Side-chain swaps in a minibinder against a nuclease

The target was a nuclease, or possibly one domain of it: MCEHGDRCSSFAPGHALHLIQARIAAATPAEWVDGIVESADAVSGDLVVRGLDGRAHALWNGSGAALEAPTGSPVALHLRYGVLSVGRTQFNVAGE

The starting design was an 89-residue helical minibinder: NNLKKIKVESEDDYVAVVLIVMDELEKKYGDKLKPYDPLVLGMVSSAVDTMLKEGEKAMEEKLEEFVKEEPDAEIYKDYIIKLVKILLN

Predicted starting complex, target first:
Amino acid sequence: MCEHGDRCSSFAPGHALHLIQARIAAATPAEWVDGIVESADAVSGDLVVRGLDGRAHALWNGSGAALEAPTGSPVALHLRYGVLSVGRTQFNVAGE
Amino acid sequence: NNLKKIKVESEDDYVAVVLIVMDELEKKYGDKLKPYDPLVLGMVSSAVDTMLKEGEKAMEEKLEEFVKEEPDAEIYKDYIIKLVKILLN
């Protein structure tokens, strides 16, 4: 239980993207799902991405993903390693 | 299905070792590895890096320290150690 920030590691979902996370996501190309941002709330950091497979993915990012990927943005989501790709920028996302 | 030793000569080799360990963890623990939990990725990457730079004993000690700070990761420790030894020793 990570209550009130206790023991949240530097690898915490939704925070800074780590190089190994980005590299391992790139090495697993079959895990990416193309989608469209269905909603984005820059205040809360919450996003919903609708995959082209029809599934909705509720996500969180504390580092500005909702600002970079407003509703309607085309994105790619790496489900296994929690990476959201928006144009040339990638974000570490927490699944909800 | 038998893992083979990997000689790490590049960053790509390092990433490959990490991915192999992550794949094996997914096979063994399945749904216990929640949809992307970077805690385990951090644990594996630290184990591989420490093994390469400082050797087996240091890697085991690093993982003991990791588990003290992240008790929920304890269930993965022994298998990560085993896999890293097979791949890098």

The site centered on a target helix carrying I20, Q21, R23 and I24, flanked by loop residues including R7, F11, P13, T28, R80 and Y81. The binder covered it mainly with helices 1 and 2, setting Y14, V18, L19 and L41 against the target's isoleucines and pairing D23 and E26 with target R80. All structures and outcomes described here were predicted by a model, not measured in an experiment. Each candidate was built on the best design so far and compared with it, and every swap was in the binder.

The first candidate combined S45D, K68A and D72S. S45, on helix 2, rested against target I20, while K68 on helix 3 and D72 on helix 4 had no steady partner. Predicted binding was much stronger, and all three swaps were carried forward. In a shifted pose, D45 kept I20 and hydrogen-bonded to target H4 and the backbone of G5. A carboxylate accepts hydrogen bonds well, which made D45 a plausible contributor, though this candidate did not isolate it.

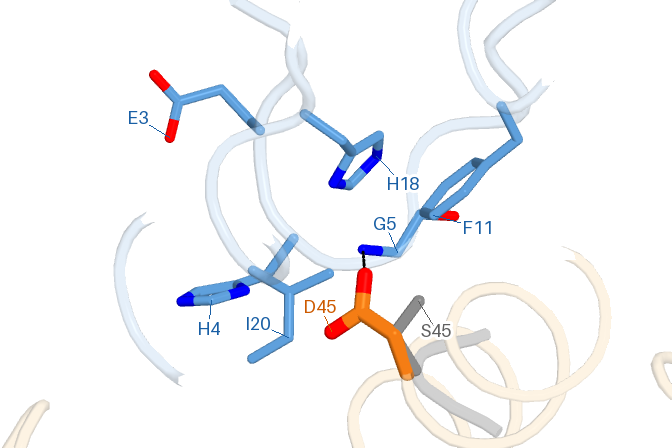
S45D near target H4, G5 and I20, with the old side chain in gray, the new one in orange and target residues in blue. Here and below, any dashes link polar atoms that lie close in one sampled model; the description keeps to bonds found in a majority of the models.

Next came Y36R, at a helix 2 tyrosine that lay against target L59, L79, G82, A94 and G95. The swap was predicted to impair binding. Arginine reached target Y81 and hydrogen-bonded to the backbones of R80 and G95, but gave up L59 and A94. An aromatic ring probably suited this largely nonpolar patch better than a charged side chain.

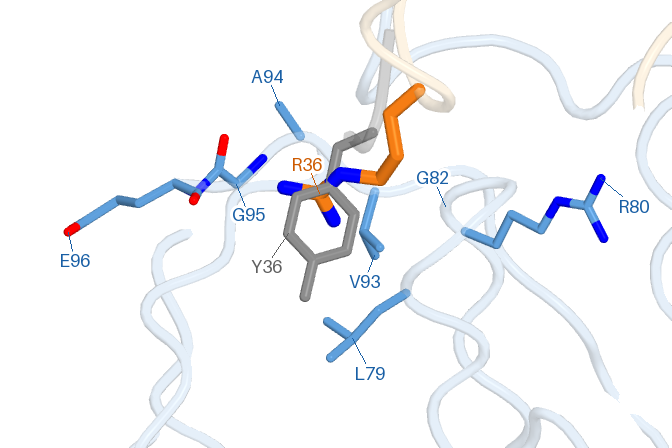
Y36R with target L79, R80, G82, A94 and G95.

E11H replaced a helix 1 glutamate that hydrogen-bonded to target H4 and formed a salt bridge with R23. This candidate underperformed in silico. Histidine made a hydrogen bond to R23 but no longer reached H4, and its mostly neutral ring was probably a poor substitute for a negative charge beside arginine.

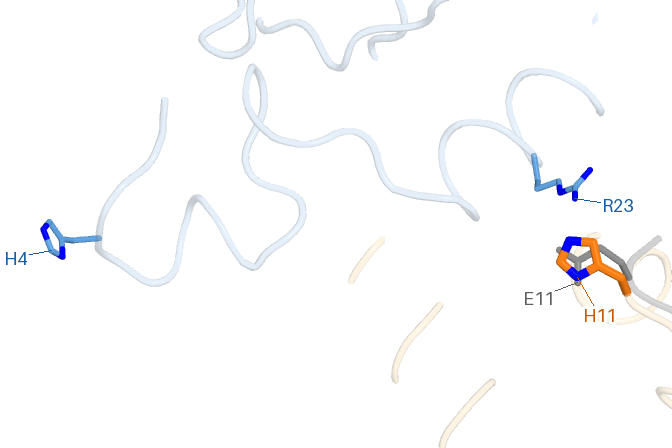
E11H beside target H4 and R23.

D37R reversed the charge of a helix 2 residue that only grazed target P13. It was computed to be favorable and became part of the best design so far. R37 lay against target R80, while binder D23 lost its salt bridge to R80 and binder Y36 left target L59 and L79. Arginines can stack despite their like charges, but these contacts did not readily explain the gain.

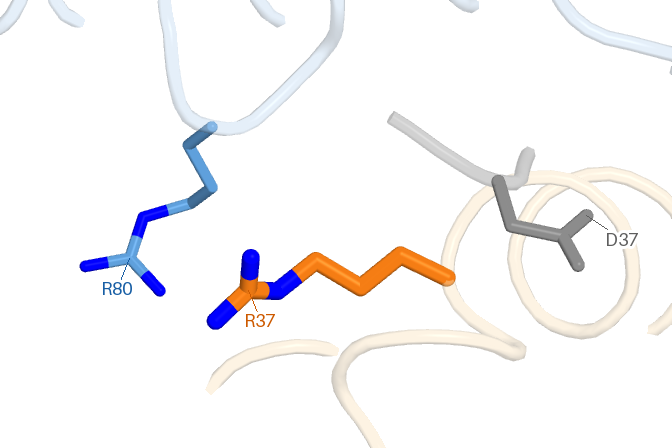
D37R beside target R80, with the old binder laid onto the new pose.

E26K, D45S and E74I were tried together. E26, on helix 1, formed a salt bridge with target R80, D45 touched target H4, G5 and I20, and E74 on helix 4 had no lasting contact. Predicted binding was much weaker. No reliable pose emerged, so repulsion between K26 and target R80, on top of losing the aspartate, was only a possible explanation.

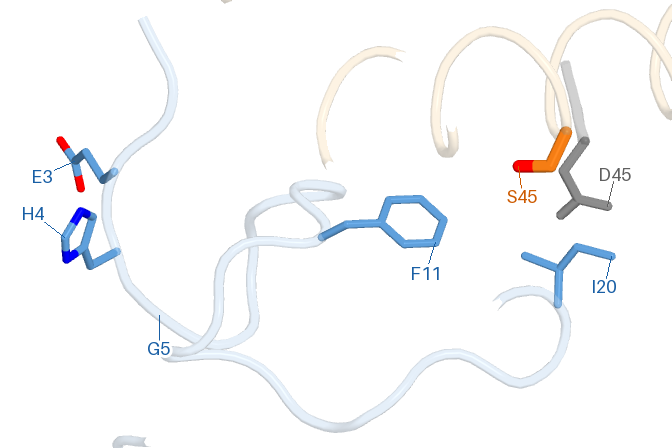
D45S with target E3, H4, G5, F11 and I20.

D45G removed the side chain that sat against target H4 and I20 and bonded to the G5 backbone. The swap was predicted to impair binding severely. Glycine only brushed I20, the pose shifted, and binder E11 and Y14 both lost target H4. The aspartate seemed to support neighboring contacts, and glycine may also have loosened helix 2.

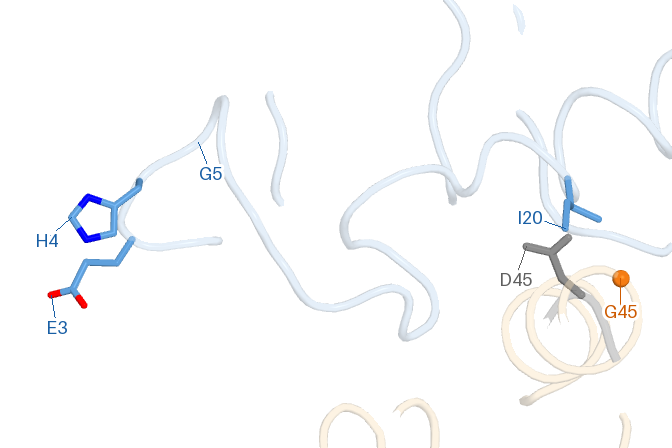
D45G near target H4, G5 and I20.

E69A shortened a helix 3 glutamate in marginal contact with target R7. Predicted binding was essentially unchanged, and the swap was not kept. Alanine made no steady contact, suggesting that this peripheral position contributed little.

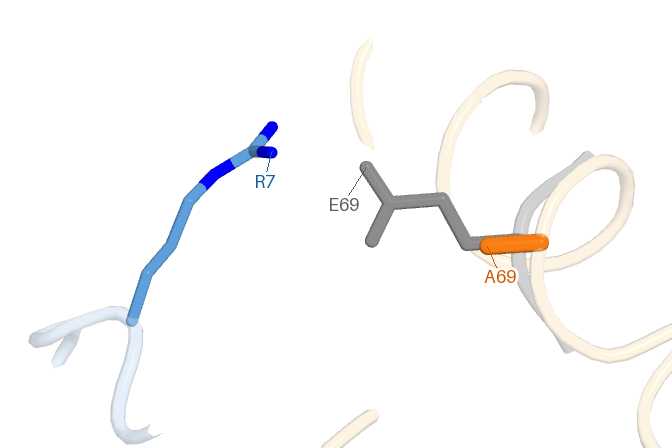
E69A near target R7.

D45S was then made alone, restoring the starting residue where aspartate met target H4, G5 and I20. It was computed to be highly unfavorable. Serine kept only I20, and binder E11 and Y14 again came away from target H4. This reversal pointed to D45 as a major source of the first candidate's gain, probably because a small neutral hydroxyl lacked the carboxylate's reach and charge.

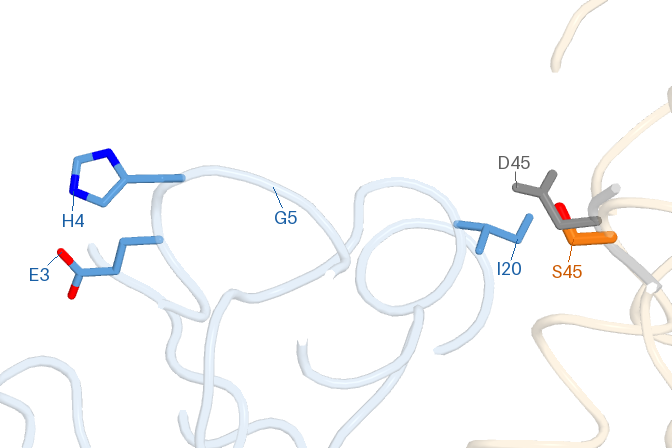
D45S with target E3, H4, G5 and I20.

E26I put a branched hydrophobic residue in place of the glutamate paired with target R80. The candidate underperformed by a wide margin in silico. Isoleucine still touched R80 but could not form the salt bridge, and binder E11 and Y14 lost target H4. Contact with R80 was apparently no replacement for charge pairing.

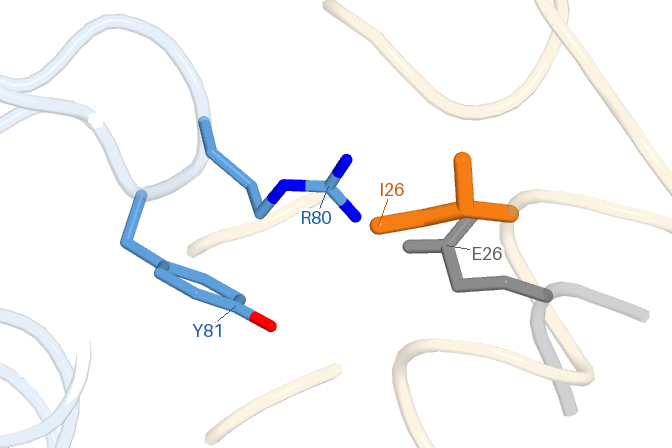
E26I beside target R80 and Y81.

Another candidate carried L19K, L41P and D49E. L19 on helix 1 covered target I24 and T28. On helix 2, L41 covered target I20, Q21 and I24, and D49 touched target G5. Together the swaps were predicted to impair binding greatly. The pose shifted, leaving K19 with only T28, P41 against target I24 and Y81, and E49 without a steady partner. A charge near the hydrophobic center and a proline within a helix were both likely liabilities, though their effects could not be separated.

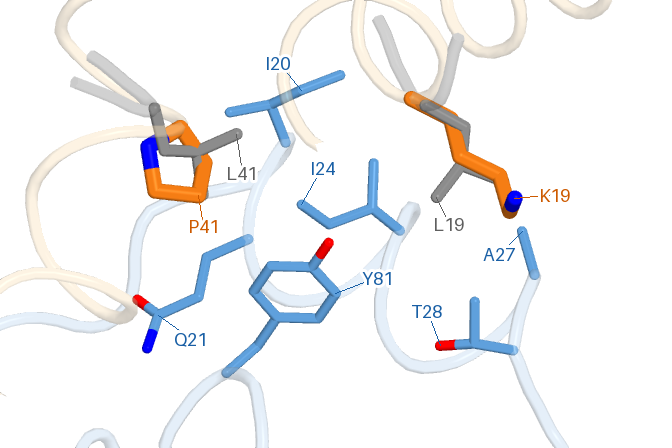
L41P and L19K with target I20, Q21, I24, T28 and Y81.

E11R, E26I and D45L replaced three acids at once. E11 had engaged target H4 and R23, E26 had paired with target R80, and D45 had met target H4, G5 and I20. The combination was computed to be very unfavorable. The binder adopted a different pose, with R11 against target L19 and near R23, I26 out of steady contact, and L45 on target H18, I20 and Q21. The new packing presumably could not offset the lost charge complementarity.

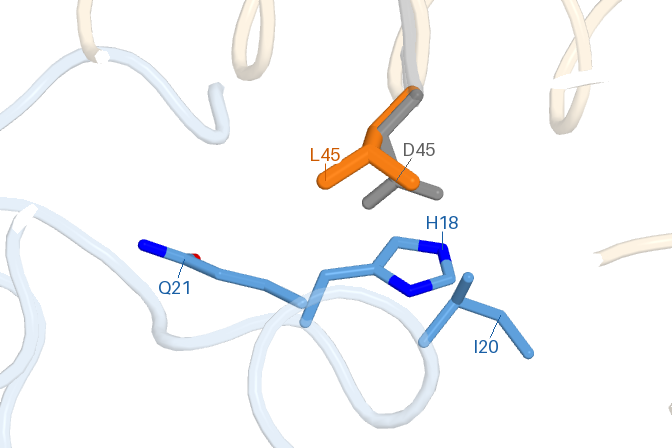
D45L with target H18, I20 and Q21, the old binder laid onto the new pose.

L41F, D45K and S46Q all fell on helix 2, where L41 contacted target I20, Q21 and I24, D45 contacted target H4, G5 and I20, and S46 skimmed G5. Predicted binding was far weaker. The binder could not be placed with confidence. Reversing the charge at position 45 was a reasonable suspect, so little could be concluded about phenylalanine at 41.

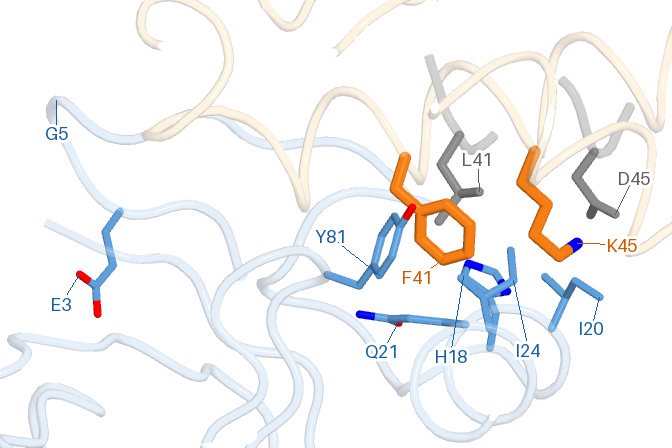
L41F and D45K near target G5, H18, I20, Q21 and I24.

E11Q, G42M and D45Y followed. E11 had been held by target H4 and R23, G42 on helix 2 just reached target F11, and D45 lay by target H4, G5 and I20. This set underperformed badly in silico and gave no dependable pose. Removing the acids while adding bulk to helix 2 may have cost polar contacts and crowded the interface.

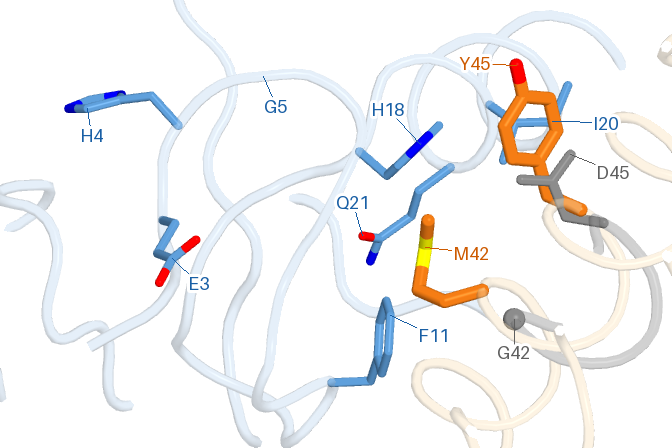
D45Y and G42M with target H4, G5, F11, H18 and I20.

L41I exchanged the leucine on target I20, Q21 and I24 for its isomer. Predicted binding was weaker. Isoleucine kept I24 and reached target Y81 but lost I20 and Q21, while binder E11 and Y14 lost target H4. Branching closer to the backbone probably made it harder to span the target helix.

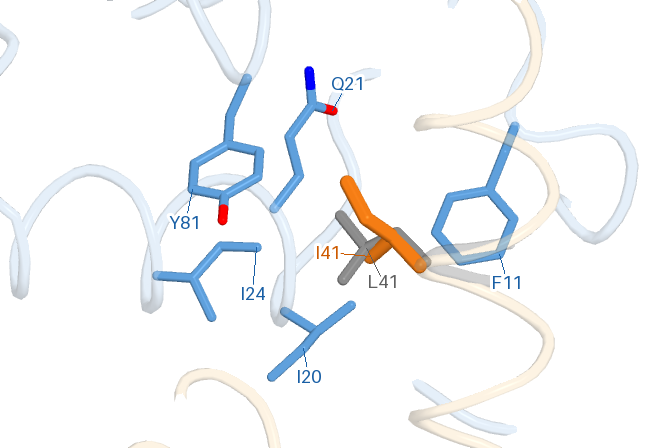
L41I among target I20, Q21, I24 and Y81.

E26W, D45H and E69W placed rings where E26 paired with target R80, D45 met target H4, G5 and I20, and E69 grazed target R7. The result was computed to be unfavorable. In a shifted pose, W26 lay on R80 and hydrogen-bonded to target Y81, H45 moved to target F11 and H18, and W69 rested on R7. These contacts, with a new salt bridge from binder D12 to target R23, may have partly compensated for the missing acids.

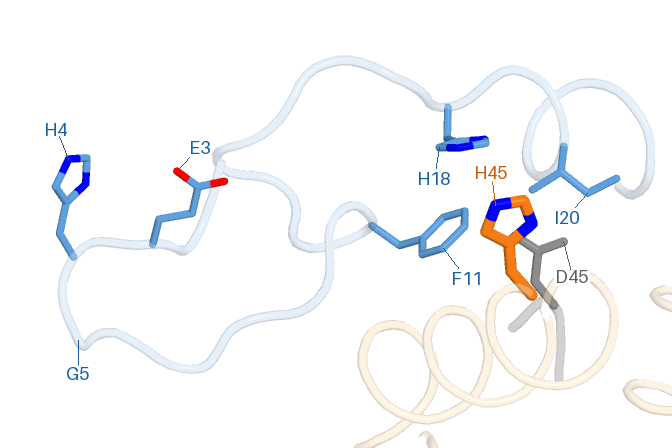
D45H near target H4, G5, F11, H18 and I20.

P35F, D45S and K53Q were combined on helix 2. Of the old residues, only D45 had steady partners, namely target H4, G5 and I20. The swaps were predicted to impair binding sharply. F35 and Q53 stayed out of contact, S45 kept only I20, and binder E11 and Y14 lost H4, although binder D23 and R37 gained polar contacts with target R80. The resemblance to D45S alone suggested the same cause.

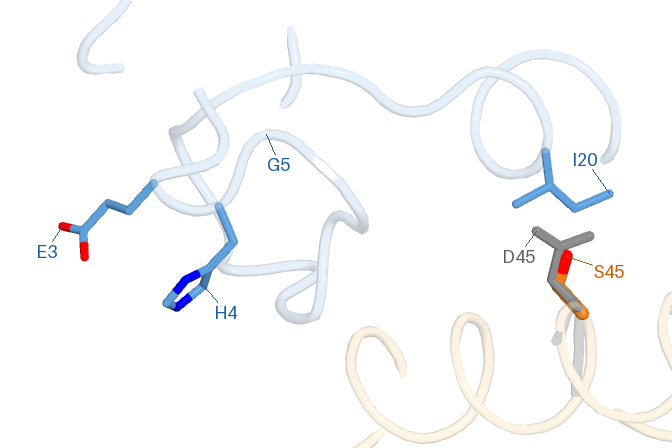
D45S beside target H4, G5 and I20.

E11D, Y14F and L41Q altered both interface helices. E11 had contacted target H4 and R23, Y14 target H4 and I20, and L41 target I20, Q21 and I24. In silico, the candidate underperformed heavily. There was no trustworthy pose to inspect, but a shorter acid might have fallen short of R23, and glutamine offered less nonpolar surface to the target's isoleucines.

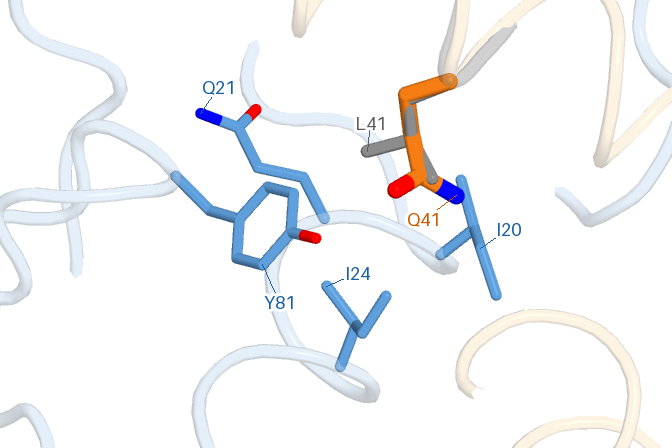
L41Q with target I20, Q21, I24 and Y81, the variant laid onto the earlier design's pose.

L41Y came with F66Y and S72D. L41 sat on target I20, Q21 and I24, whereas F66 on helix 3 and S72 on helix 4 made no steady contact. The set was predicted to improve binding and became the best design so far. Y41 kept the leucine's partners, added target Y81 and hydrogen-bonded to Q21, while binder V15 gained target I24. Y66 and D72 remained off the interface. A ring with a polar tip plausibly suited this mixed surface, though Y41 was not tested alone.

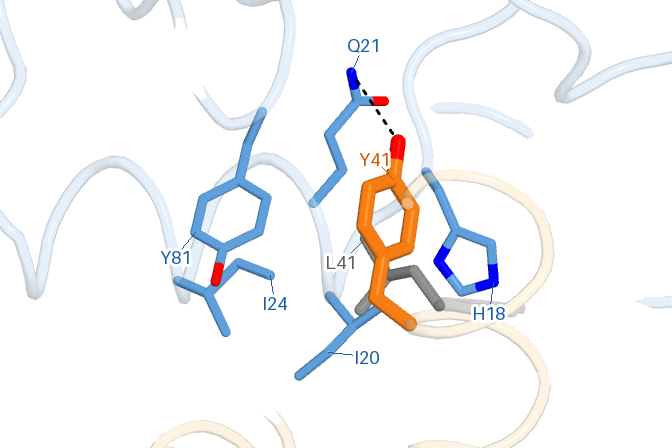
L41Y among target I20, Q21, I24 and Y81.

E26S, R37L and D45E were made on that background, where E26 paired with target R80, R37 lay against the same arginine, and D45 touched target I20. Predicted binding was much weaker. S26 and L37 scarcely reached target R80 and Y81, while E45 kept I20 and hydrogen-bonded to target H18. The pose shifted, and binder Y41 lost its hydrogen bond to target Q21. Releasing R80 and lengthening the acid could each have contributed.

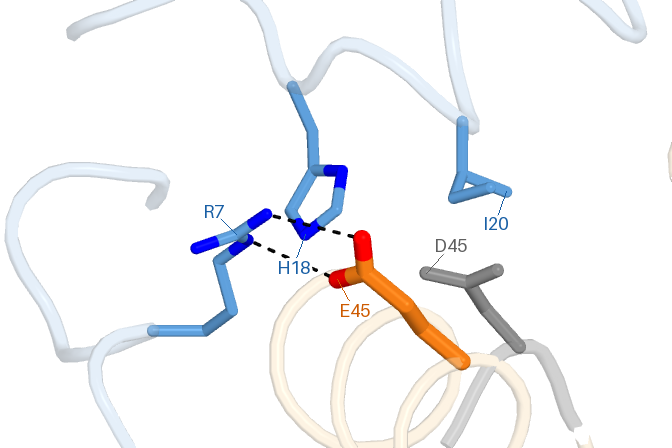
D45E with target R7, H18 and I20.

The best design overall carried D37R, L41Y, S45D, F66Y and K68A, with position 72 back at its original aspartate, and it far outperformed the start in silico: NNLKKIKVESEDDYVAVVLIVMDELEKKYGDKLKPYRPLVYGMVDSAVDTMLKEGEKAMEEKLEEYVAEEPDAEIYKDYIIKLVKILLN

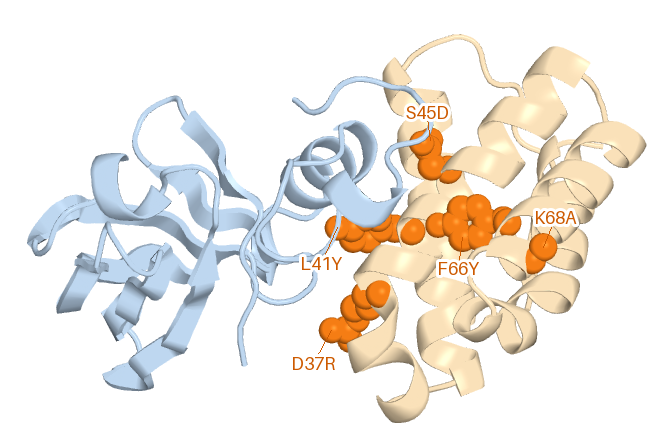
The whole final complex, with the target in pale blue, the binder in pale orange and side chains that differ from the start as orange spheres.

For this target, the predictions favored a hydrophobic center with acids around it. Binder Y14, V15, V18 and L19 covered the surface around target I20 and I24, and P38 rested on target P13. Position 41 did best with a side chain spanning target I20, Q21 and I24, and the tyrosine in the best design also reached Y81 and hydrogen-bonded to Q21. At the edges, the predictions favored glutamate at binder position 11 for target R23 and at 26 for target R80. They also preferred tyrosine to arginine at 36 and, for unclear reasons, arginine to aspartate at 37.

Aspartate at binder position 45 was the most thoroughly tested preference, since every candidate that replaced it had weaker predicted binding, although only serine and glycine were tried alone. Its contacts with target H4 and G5 were not steady features of the final interface, where it simply lay against I20, so they were probably not the whole explanation. The predictions argued against removing the acids at 11, 26 or 45 and against isoleucine at 41. Less certainly, because those swaps came with others, they also disfavored proline or glutamine at 41 and lysine at 19.